# Side-chain replacements in a minibinder against aspartate 1-decarboxylase

The target was aspartate 1-decarboxylase from Planctomycetota, an enzyme that converts aspartate to β-alanine. The site comprised strands and adjoining loops, with aromatic and aliphatic side chains among polar and charged ones.

Target sequence: MVSEDLPTLYPMLREVLHSKIHRATVTAALPEYVGSITIDEDWLRMVGMRVSDKVAVANCRNGARFETYVFRGEPGSKKIEVNGAAAHLVEPGDKVIIMHYALMSDDEYAGHEPKVLVMSEKGGVKETLSYKPGPAPMKTAAKKSGGKRAAATTPKKKAK

Starting 70-residue binder: QPSEEEQKKIDEKLKKEFRKVLAELEKNKDDPKKKKKLFDKINEIILKAMFHGNHDLGQEFQEEWKKVIR

All structures and changes in binding described here were computed, and none was measured. Each mutant was built on, and compared with, the best design so far.

## Helices 2 and 3 and the C-terminus

K41Q+G58A replaced binder Lys41 in helix 2 and Gly58 in helix 3, neither in steady contact with the target. The modeled complex suggested tighter binding, and both replacements were kept. Ala58 grazed target Phe71, while binder Met50 stopped packing against that ring. Alanine may have stabilized the helix, but neither replacement was tested alone.

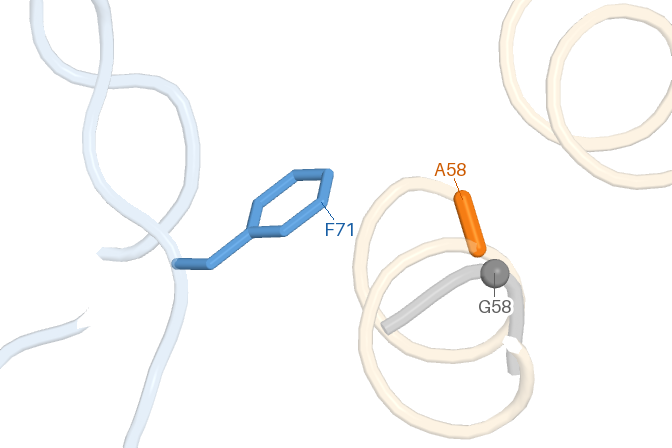
G58A beside target Phe71, with the old side chain gray, the new one orange and target residues blue. Here and below, any dashes link polar atoms that lie close in one sampled model; a bond that most other predictions lack is treated as absent in the text.

R70Q changed the binder's terminal arginine, which lightly touched target Ala28 and Leu30. It was predicted to be neutral for binding and was not kept. Gln70 made no lasting contact, suggesting that those touches contributed little.

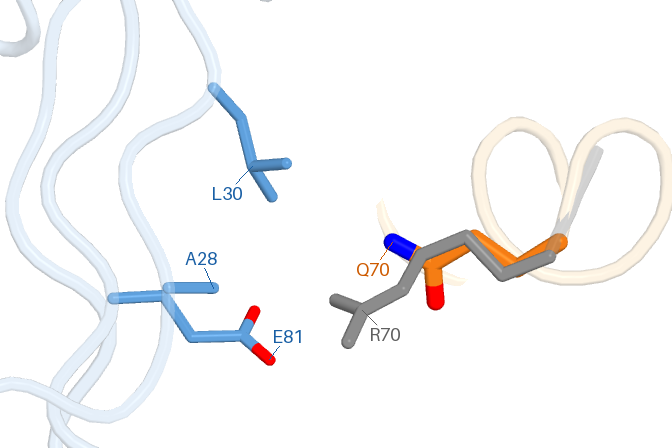
R70Q with target Ala28, Leu30 and Glu81.

L47N altered a helix 2 leucine that brushed target Val34. Predicted binding stayed put, and leucine remained. Asparagine brushed the same valine, so this marginal contact apparently did not require a hydrophobic side chain.

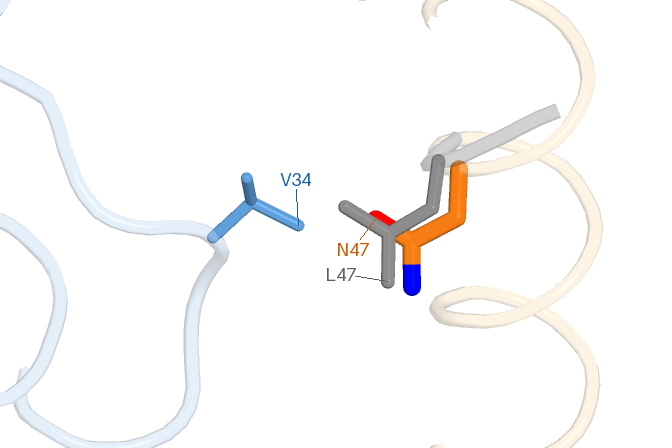
L47N with target Val34.

K67R exchanged a helix 3 lysine that just reached target Glu74. Modeling suggested no change in binding, and the mutant was set aside. Arg67 preserved the charge but found no steady partner, consistent with a peripheral position.

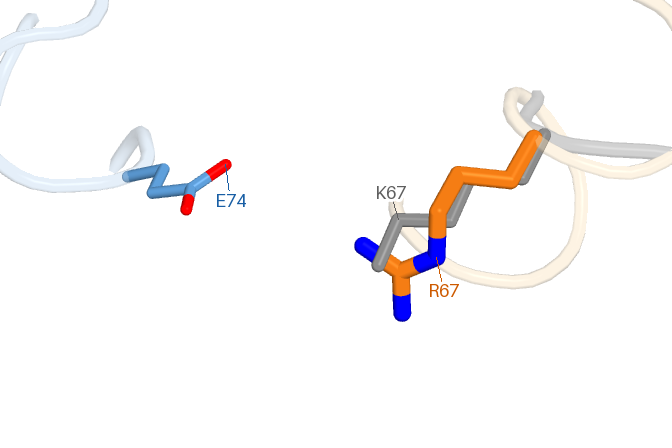
K67R with target Glu74.

## The surface around target Val34 and Phe71

F39Y+I46T replaced binder Phe39 and Ile46 in helix 2, which rested against target Glu32 and Val34, respectively. The pair was a predicted setback for binding and was dropped. The mutant could not be placed reliably on the target. Smaller, polar threonine may have covered the valine poorly, although the tyrosine could also have been responsible.

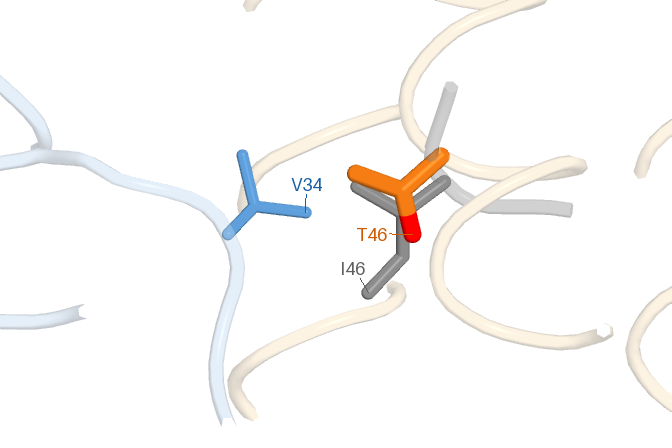
I46T with target Val34.

Q62M removed a helix 3 glutamine that packed against target Tyr33, Val34 and Phe71 and hydrogen-bonded to Ser36 and the Val34 backbone. Predicted binding went down, so glutamine stayed. No dependable bound arrangement emerged, plausibly because methionine, though similar in length, lacks the amide that made those bonds.

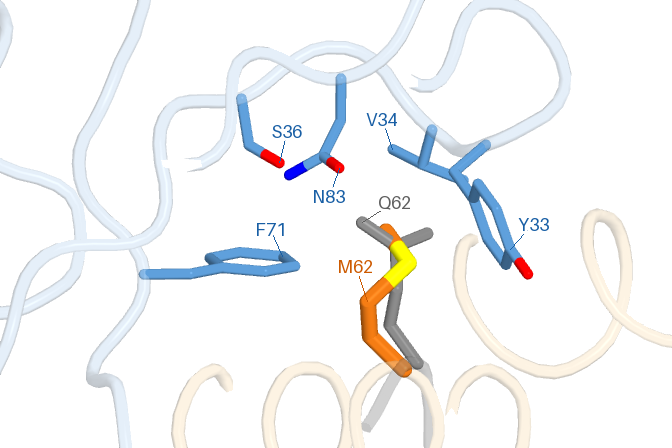
Q62M with target Tyr33, Val34, Ser36 and Phe71.

Q59Y replaced another helix 3 glutamine, which lay against target Phe71 and Arg72. The model suggested much looser binding, and the mutant was discarded. Its placement was uncertain, but a rigid ring may have been too bulky here.

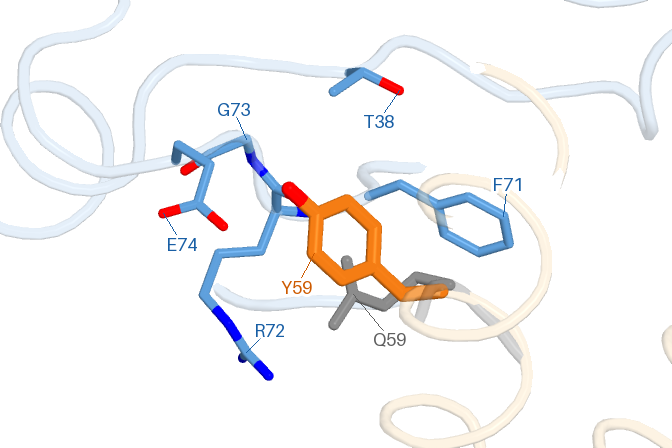
Q59Y laid onto the earlier design's pose, with target Phe71, Arg72, Gly73 and Glu74.

Q59S replaced the same glutamine over target Phe71 and Arg72. It was a predicted improvement for binding and was carried forward. Ser59 still packed against target Phe71 and hydrogen-bonded to the Arg72 backbone, a bond that glutamine had made in the starting design but since lost. The short side chain probably let the helix settle against this strand.

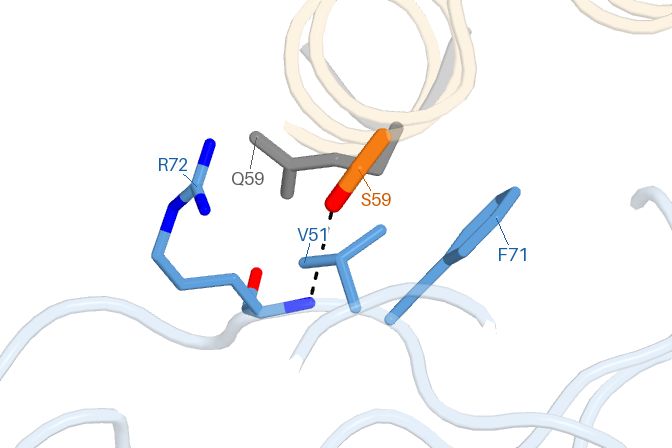
Q59S with target Val51, Phe71 and Arg72.

S59K+Q62M changed two binder residues flanking target Phe71: the serine bonded to target Arg72 and the glutamine bonded to target Val34 and Ser36. Predicted binding fell sharply, and neither replacement was kept. No reliable complex was obtained. Q62M alone had cost less in an earlier design, so the long lysine probably added to the damage.

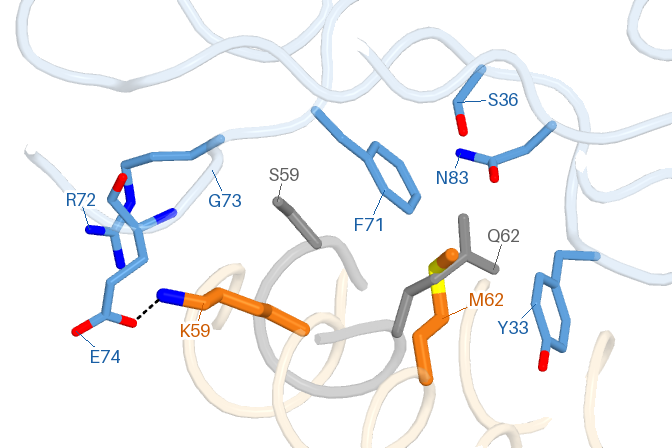
S59K+Q62M with target Tyr33, Ser36, Phe71 and Arg72.

## The target loop from Glu32 to Val34

W65Q replaced a helix 3 tryptophan that leaned on target Tyr33. The modeled complex suggested tighter binding, and the replacement was adopted. Gln65 maintained that contact, while binder Phe39 gained packing against target Tyr33 and binder Asn43 regained a hydrogen bond to the target Glu32 backbone. Binder Gln62 lost its packing against target Val34. Removing the bulky indole may have let helix 2 approach the loop.

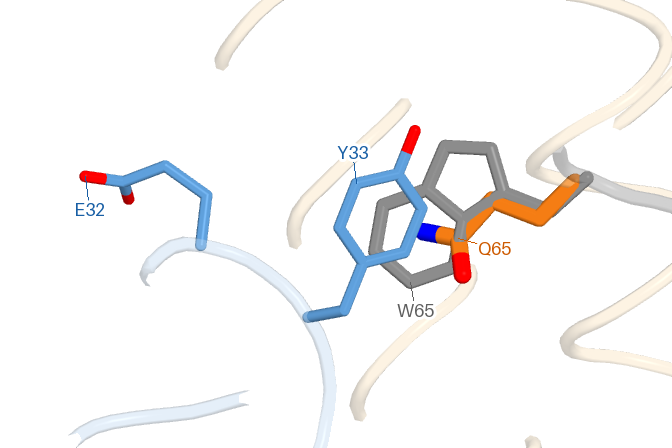
W65Q with target Glu32 and Tyr33.

M50G removed a helix 2 side chain that skimmed target Val34 and Phe71. The change was neutral for computed binding and was not retained. Gly50 made no steady contact. Binder Ala58 and Gln62 gained packing against target Phe71 and Val34, respectively, while binder His55 lost its hydrogen bond to target Ser52. These shifts may have offset one another.

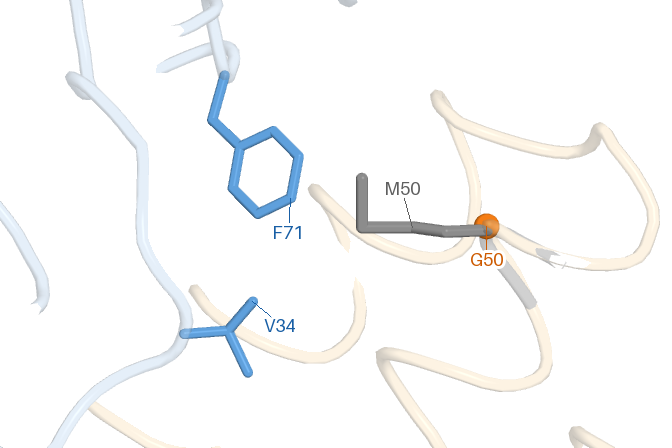
M50G with target Val34 and Phe71.

F39M exchanged the helix 2 ring lying against target Glu32 and Tyr33. Predicted binding held steady, and phenylalanine remained. Met39 packed against the tyrosine alone, suggesting that a flexible hydrophobic chain sufficed here.

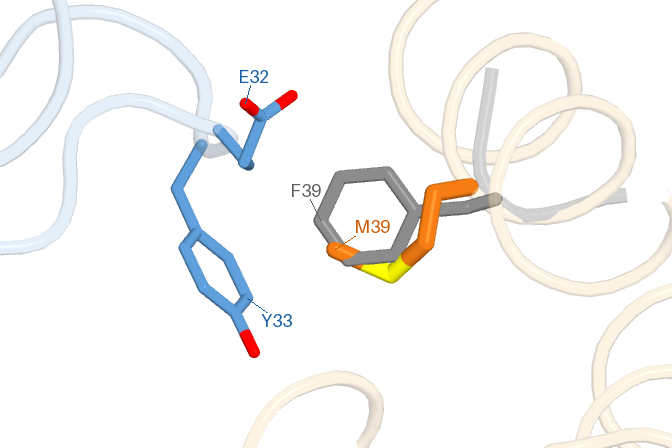
F39M with target Glu32 and Tyr33.

## Helix 3 across target Val51, Arg72 and Tyr33

A58L replaced the binder alanine that grazed target Phe71. Modeling suggested far looser binding, and the mutant was rejected. Leu58 packed against target Val51 and Phe71, and binder Ile46 and His55 also gained packing. However, binder Ser59 shifted its packing from target Phe71 to Arg72, binder Leu47 left target Val34, and binder His55 lost its bond to target Ser52. Leucine probably acted as a wedge, adding contacts while disturbing the overall fit.

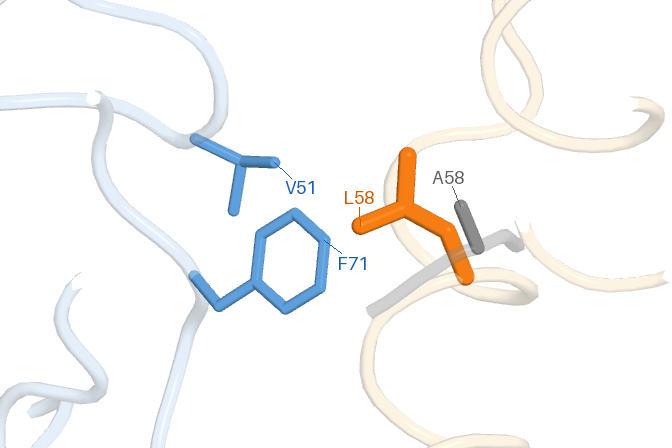
A58L with target Val51 and Phe71.

K35R+E60D changed binder Lys35 in helix 2, which had no steady target partner, and binder Glu60, which formed a salt bridge with target Arg72. The pair was predicted to be neutral for binding and was not kept. Arg35 remained unengaged, Asp60 preserved the bridge, and binder Arg70 gained one with target Glu81. Conserving both charges may explain the tolerance, and the added bridge brought no evident benefit.

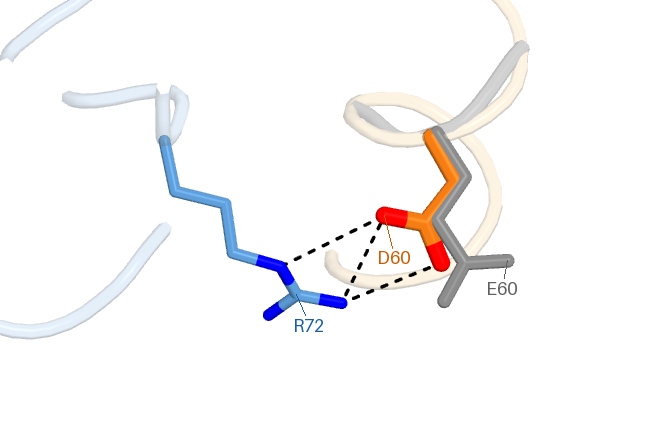
E60D with target Arg72.

D56I removed the binder's other salt bridge to target Arg72. Predicted binding stayed level, and aspartate was retained. Ile56 instead lay against target Val51, so hydrophobic contact may have compensated for the lost charge pair.

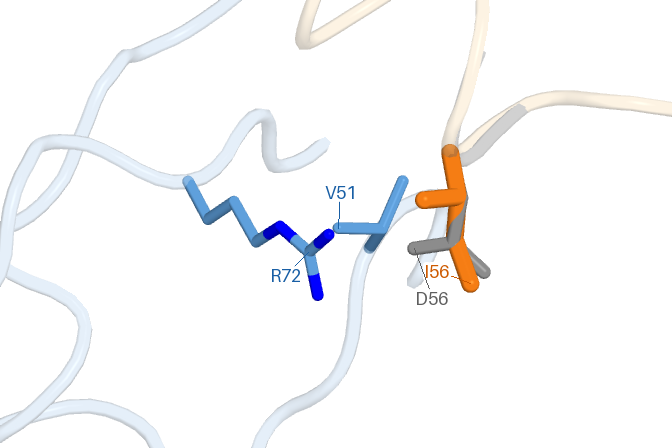
D56I with target Val51 and Arg72.

Q65Y replaced the binder glutamine resting on target Tyr33. The modeled complex suggested looser binding, so glutamine stayed. Tyr65 touched the same ring, and binder Gln62 recovered its packing against target Val34. These contacts did not explain the loss, although glutamine's advantage over both tyrosine and tryptophan suggested that aromatic bulk fitted poorly here.

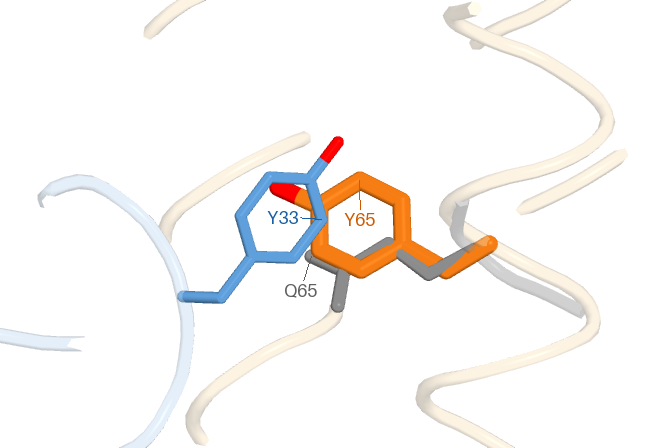
Q65Y with target Tyr33.

S59Y replaced the binder serine that contacted target Val51 and Phe71 and hydrogen-bonded to the Arg72 backbone. It was a large predicted setback for binding and was discarded. Tyr59 packed against target Phe71 and Arg72 but lacked the backbone bond. Together with Q59Y, this pointed to a confined position better suited to a small polar residue.

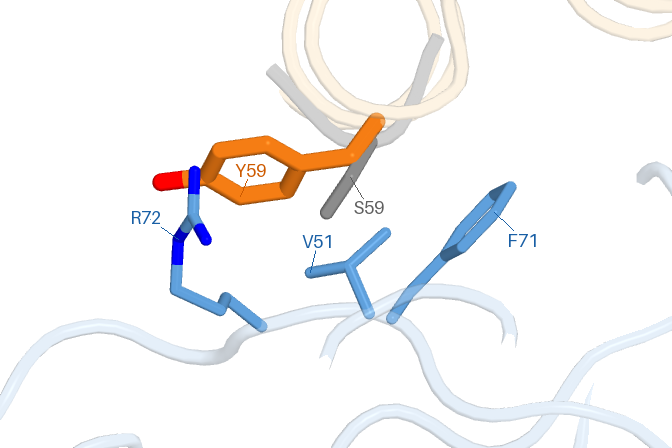
S59Y with target Val51, Phe71 and Arg72.

## The whole interface

The best design overall carried K41Q+G58A+Q59S+W65Q. It was predicted to bind far better than the starting design, and its interface was modeled with confidence.

Final sequence: QPSEEEQKKIDEKLKKEFRKVLAELEKNKDDPKKKKKLFDQINEIILKAMFHGNHDLASEFQEEQKKVIR

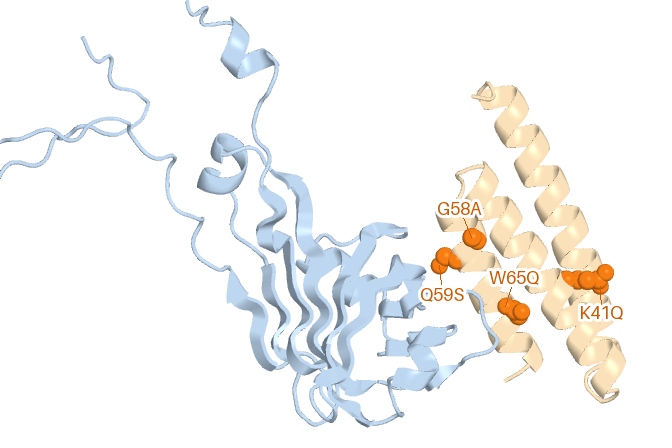
The final complex, with the target pale blue, the binder pale orange and side chains that differ from the start as orange spheres.

The predictions favored a binder whose helix 3 lay against target Phe71 and Tyr33 and hydrogen-bonded to the target backbone. Binder position 59 did best with a small serine bonded to target Arg72, and position 62 with a glutamine bonded to target Val34 and Ser36. Position 58 favored alanine over leucine, and position 65 favored glutamine over aromatic rings.

In helix 2, hydrophobic Phe39 and Ile46 covered the target's Glu32–Val34 loop, and binder Asn43 bonded to its backbone. Binder Asp56 and Glu60 paired with target Arg72, binder Glu63 with target Lys79, and binder Lys66 with target Glu81. Of these charges, only that of Asp56 was removed, and it appeared dispensable. Binder positions 47, 50, 67 and 70 tolerated the replacements tried, and position 39 accepted methionine.

The predictions disfavored bulky side chains at binder positions 58, 59 and 65, even where they added contacts, as well as loss of the amide at position 62 and the combination F39Y+I46T.